# Fitting a minibinder to a Burkholderiales replication protein

The surface we are looking at is a pair of helical stretches, with their neighbouring loops, on a replication protein from Burkholderiales. It carries many arginines and lysines, and a few nonpolar side chains among them.

Here is the target, which may be one domain of the protein: MAEYAKEIRELHWPTVTGDQVWSSETGGFAMLPRTAGMVAEVVIREAHKKMFKASSAAGTTYITVWLHAQACGVARIDSEEDAAFESGYGGERGVTTFRRHLRTLKAMGFIDFVEESRGRVKWILIFNPYQVVKKLHEEGNLTTPTFRAVSERAIGIGVSHEMQEEDEGGNDVAQ

And here is our starting binder, 64 residues long: MSEMFKYAEEKYAEIKASGKSSDEIENALDDLLLATQVKFKDTASEAEHDELEEMIDEKQDKYQ

Computed backbone of the complex, before any changes:
């Protein structure tokens, strides 16, 4: 697999060397679902407008949250000021904008968070975005074309089963 | 116009009287904005929703 990708690079960019390109050995990366860009830029924008009749850049905040993810769906924000800056919000209202976007994401169902004393947010829980997209559509907060686009992308990357709800009782069709 | 802003002002008065800290009031105002936007989504115009957001921002600025 890696040898095939190197062959493609050498075919189309023969003068580019390995030290000029991204390698996971560089480190300092986070894992995102391959749909994160679509969720941030298409789904969140559309659902926000339908639910709140307003435009928002909450999608960039959502990506920042994913970039701070540790494990088991938990993200850690050590500095709200730094996270706000990373999301593109500077100035006196940067943290206020960041916190408002966290509330927007929570209201849509994408995250939950714990408010510590004085309203500071340190721990954020990230829900399964495929289940959230399905629920938003069921509630009328996504158009059918948008939902279909997410579903087709999920099929193409092998995760369409994530858009299914699990039965609590574990129903077994004994047939 | 007046029903949405009347609702928001009534809820803001409740928040002010609640004994919350300045940081908690600031956060509660964001919660109020979202709740008001949902409640009046189909009855208030886009311009009225813009005015609501400005009103909430101005109230928040007192607590920053």

The covered patch takes in target residues H48 to A54, parts of the stretch from E92 to A107, and E115, R118 and G119. Every structure and binding change you will meet is a computer prediction, with no experimental observation behind it. At the outset, the model cannot place the binder reliably. We compare each mutant with the running best, initially the starting design.

## 1. E53R/D61E

With E53R/D61E, both in the binder's third helix, the modelled interface deteriorates. One swap reverses a charge and the other lengthens an acid. Neither design docks convincingly, so we cannot apportion blame.

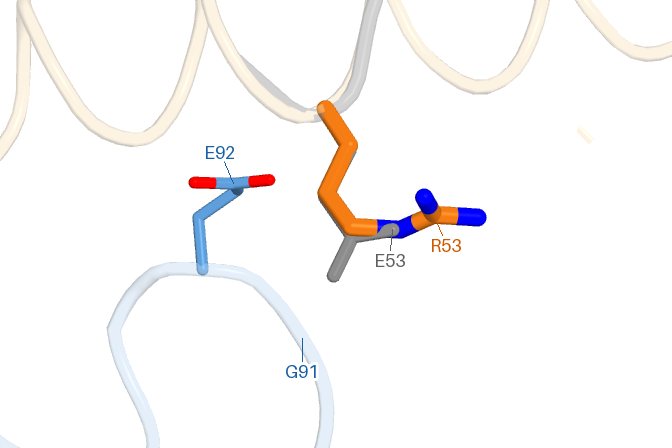
E53R/D61E near target G91 and E92, the old binder overlaid on the new pose, with old side chains gray, new ones orange and target residues blue. Here and below, any dashes link polar atoms that lie close in one sampled model; some don't hold up in repeat predictions, and the text doesn't count them.

## 2. K41E

K41E, a charge reversal in a binder loop, comes out behind in the prediction. Placement remains uncertain, leaving no contacts to explain why.

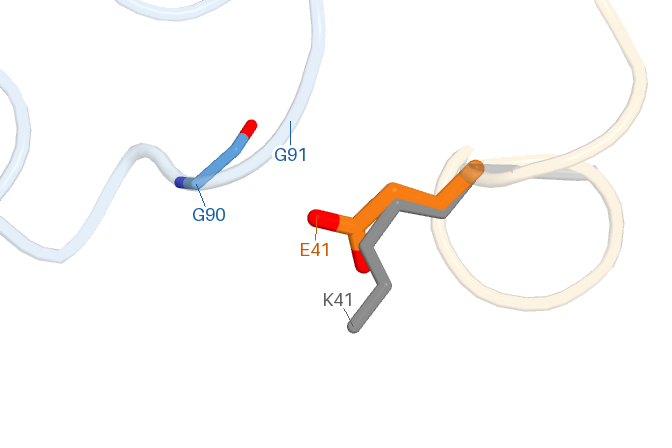
K41E near target G90 and G91, with the old binder overlaid on the new pose.

## 3. H49D

H49D puts an acid in the binder's third helix, and the modelled interface deteriorates. Again there is no dependable pose to interpret.

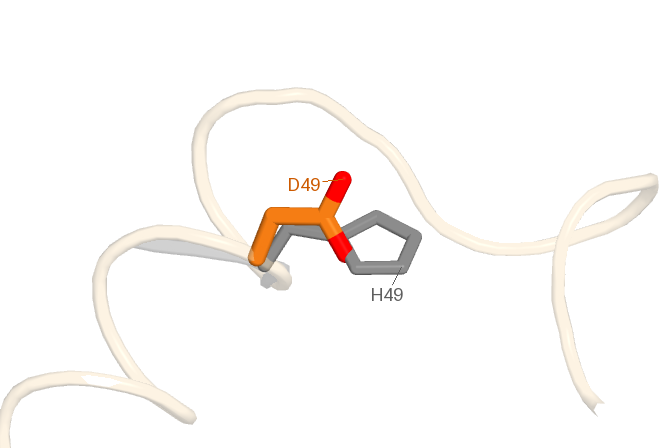
H49D with the old binder overlaid on the new pose and no target residue close enough to draw.

## 4. D30Q

In the binder's second helix, D30Q comes out behind in the prediction. Losing an acid could matter against a basic surface, but without a settled pose that is conjecture.

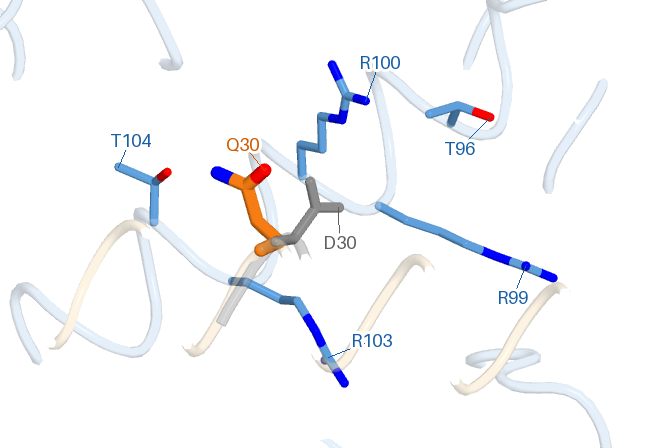
D30Q with target T96, R99, R100, R103 and T104.

## 5. N27E

N27E adds an acid to that helix, and the modelled interface deteriorates. The binder is still not reliably placed, so negative charge alone seems insufficient.

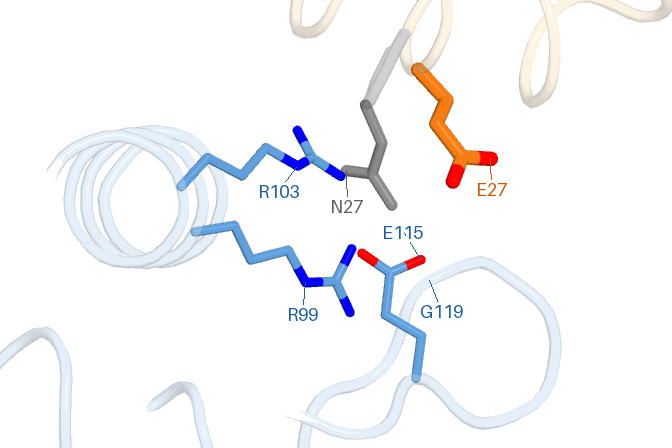
N27E with target R99, R103, E115 and G119.

## 6. A44L

The loop swap A44L comes out about level in the prediction. A contact does emerge, a backbone hydrogen bond from binder L44 to target K53, but it makes no direct use of the larger side chain. We keep the starting design.

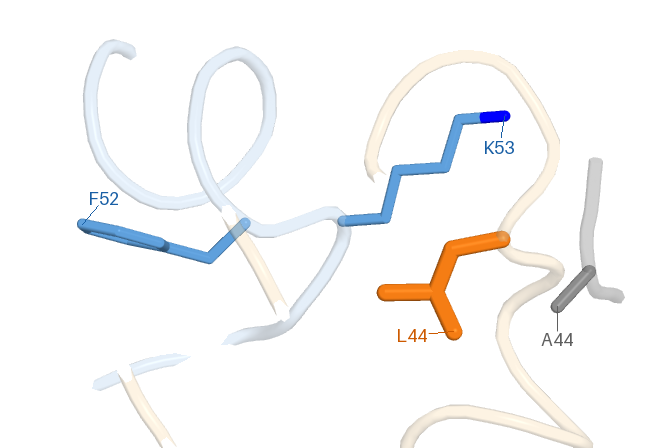
A44L beside target F52 and K53.

## 7. Q37R

With Q37R, in the binder's second helix, the modelled interface improves. Where the glutamine design had no reliable placement, the arginine now rests against target F52. Its long chain and flat, charged tip plausibly suit an aromatic ring. This becomes the running best.

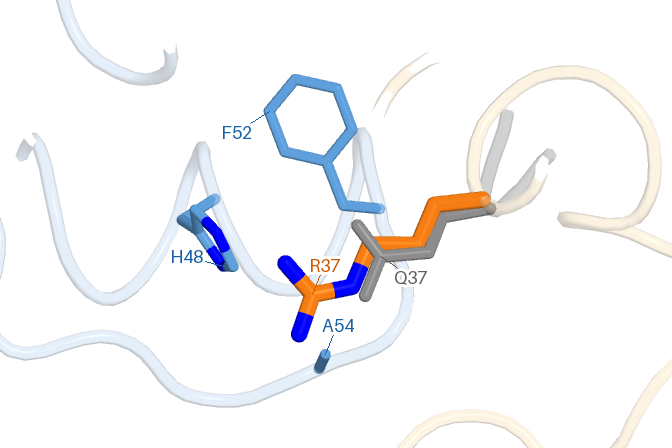
Q37R with target H48, F52 and A54.

## 8. R37L

R37L, at the same position, comes out behind in the prediction. The arginine lay against target F52; with leucine, the pose becomes uncertain again. A nonpolar side chain alone is apparently not enough, and reach or charge may matter. R37 stays.

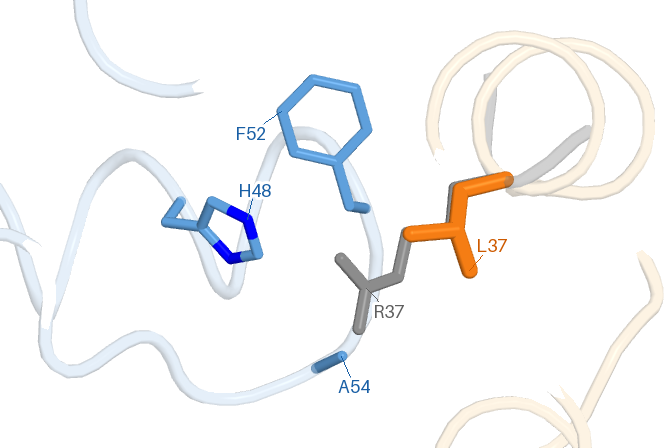
R37L with target H48, F52 and A54.

## 9. H49M

With H49M, in the binder's third helix, the modelled interface improves greatly. Histidine and methionine both lean on target K53, but flexible methionine may fit the lysine's hydrocarbon stem better, which would also square with aspartate's earlier loss.

The new contacts appear elsewhere. Binder D23 forms a salt bridge with target R99, binder N27 hydrogen-bonds to the backbone of target G119, and binder A44 makes a backbone hydrogen bond to target K53. The whole binder seems better seated, and we carry M49 forward.

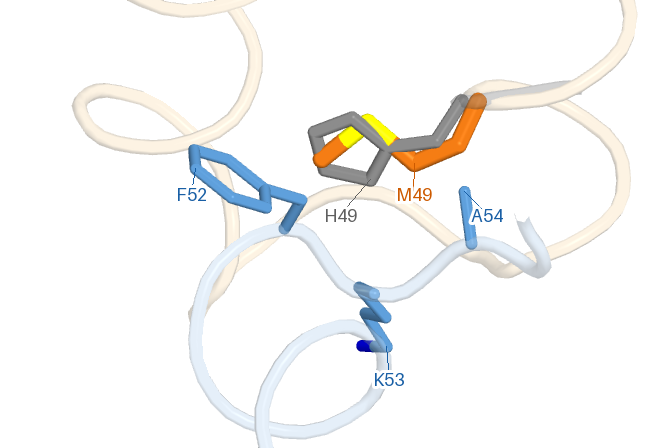
H49M with target F52, K53 and A54.

## 10. L34K

L34K, in the binder's second helix, comes out far behind in the prediction. The leucine nestled against target F52 and R103; with lysine, no trustworthy pose remains. We have probably replaced a useful nonpolar contact with a positive charge next to an arginine.

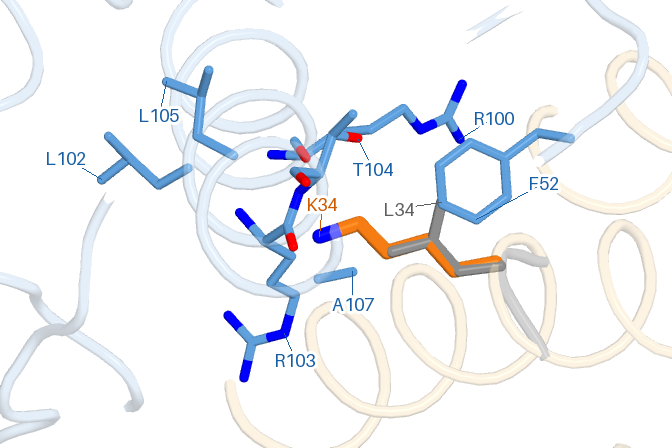
L34K overlaid on the earlier design's pose, with target residues including F52, R100 and R103.

## 11. E24K

E24K, earlier in that helix, leaves the modelled interface about as good as before. The glutamate had no steady partner, whereas the lysine forms a salt bridge with target E115 and touches target G119. Notice that a new salt bridge need not pay, perhaps because water competes for exposed charges. We keep E24.

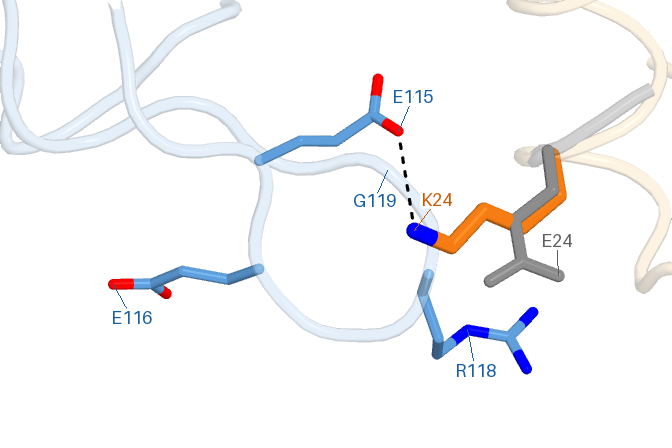
E24K with target E115, E116, R118 and G119.

## 12. D23G/E26I

D23G/E26I, both in the binder's second helix, comes out ahead in the prediction. Binder D23 had a salt bridge with target R99 and lay against target R118; glycine only grazes them. Binder E26 hydrogen-bonded to target T96; isoleucine makes nonpolar contact there instead, plausibly suiting the threonine's methyl group. Binder E24 also settles against target R118.

Neither swap is tested alone, so the credit belongs to the pair, and both join the running best.

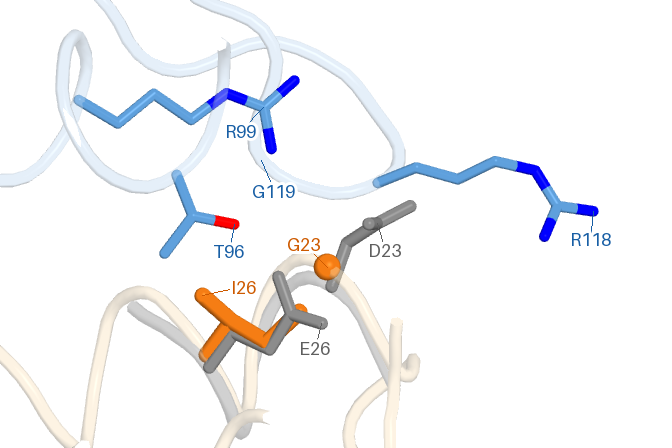
D23G/E26I with target T96, R99, R118 and G119.

## 13. L33F

With L33F, also in the second helix, the modelled interface deteriorates. Both side chains lie against target R100, but binder R37 loses touch with target A54. The bulkier ring may nudge the helix out of position.

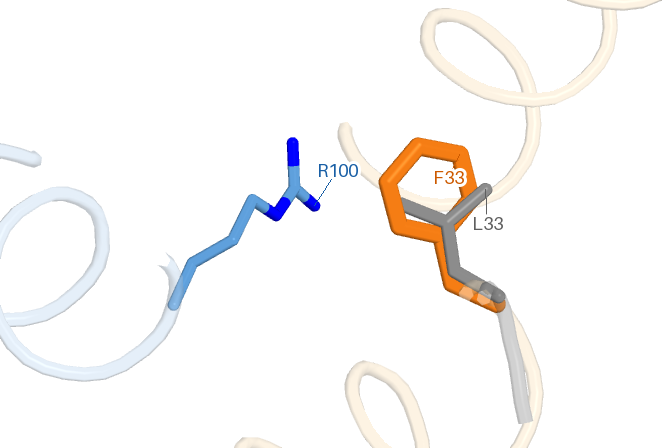
L33F beside target R100.

## 14. E53F

E53F, in the binder's third helix, comes out far behind in the prediction. The glutamate's salt bridge with target R100 gives way to simple contact with a ring. Binder L33 also loses target R100, and binder R37 loses target A54. This arginine seems to need an opposite charge here.

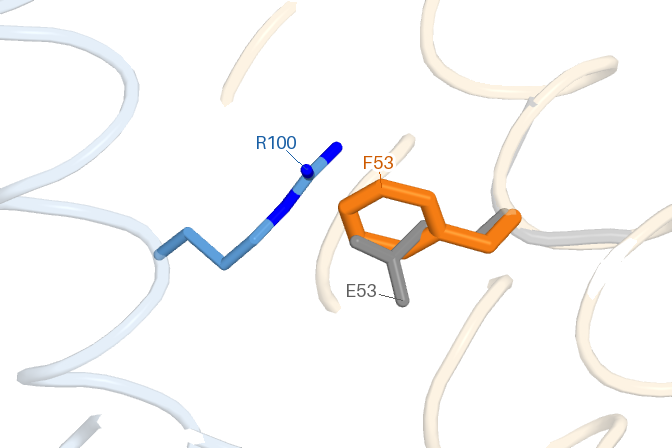
E53F beside target R100.

## 15. D31E

D31E, in the binder's second helix, makes essentially no difference in the prediction. Either acid lies against target R103 and forms a salt bridge with it, although binder N27 no longer rests on that arginine. The extra length appears tolerated, but D31 stays.

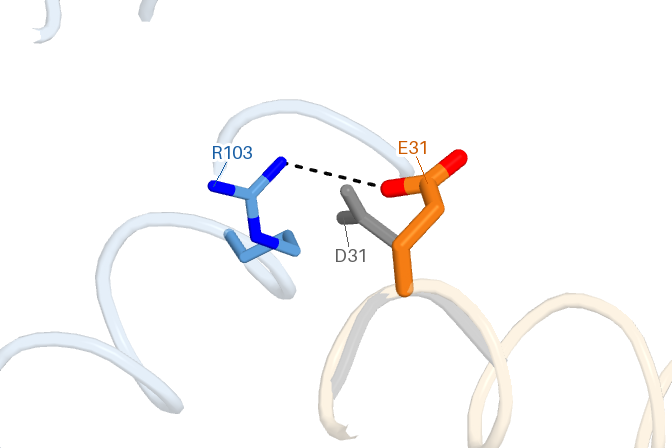
D31E beside target R103.

## 16. I56F/D57E

With I56F/D57E, in the binder's third helix, the modelled interface deteriorates sharply. Binder I56 only brushed target R100, and phenylalanine finds no steady partner. Binder E57 keeps the aspartate's salt bridges to target R93 and R100 but loses its snug fit against R93. Binder L33 also loses target R100, and binder Q60 its hydrogen bond to target R93. Added bulk may disturb this cluster, though we cannot separate the swaps.

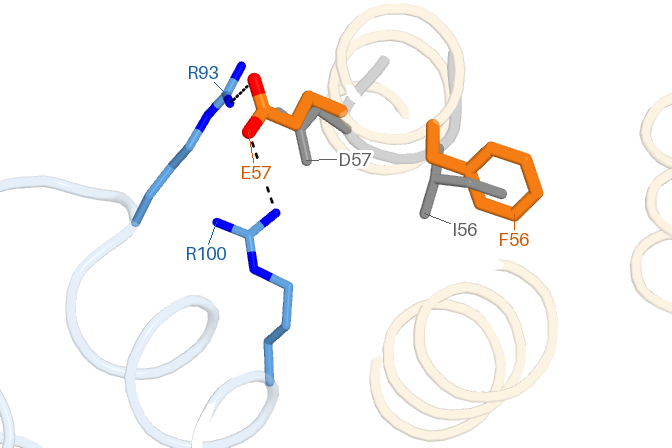
I56F/D57E with target R93 and R100.

## What this target wants

The best design overall is D23G/E26I/Q37R/H49M, which comes out far ahead of the start in the prediction and has a confidently modelled interface.

Its sequence is: MSEMFKYAEEKYAEIKASGKSSGEIINALDDLLLATRVKFKDTASEAEMDELEEMIDEKQDKYQ

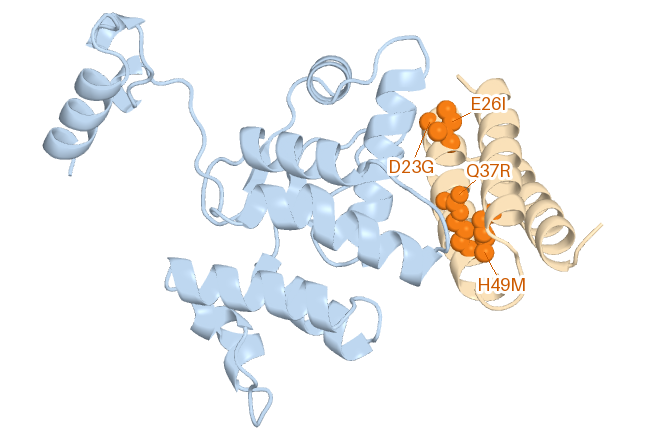
The final complex, with the target pale blue, the binder pale orange and side chains that differ from the start as orange spheres.

Around target F52 and K53, the predictions favor close side-chain contact: leucine at binder position 34, arginine at 37 and methionine at 49. Binder V38 also meets F52, while binder K41 and A44 make backbone hydrogen bonds to K53.

Opposite the target's arginines, they favor well-placed acids. Binder D30, E53 and D57 pair with R100; D57 and D61 with R93; and D31, where glutamate does about as well, with R103. Binder N27 and Q60 add hydrogen bonds. Near target T96 and R99, the preference is for isoleucine at binder position 26 together with glycine at 23.

The predictions argue against lysine at binder position 34, leucine at 37, phenylalanine at 33 or 53, and enlarging 56 and 57 together. Above all, they favor keeping the fit around target F52 and K53 while leaving the acids around target R100 uncrowded.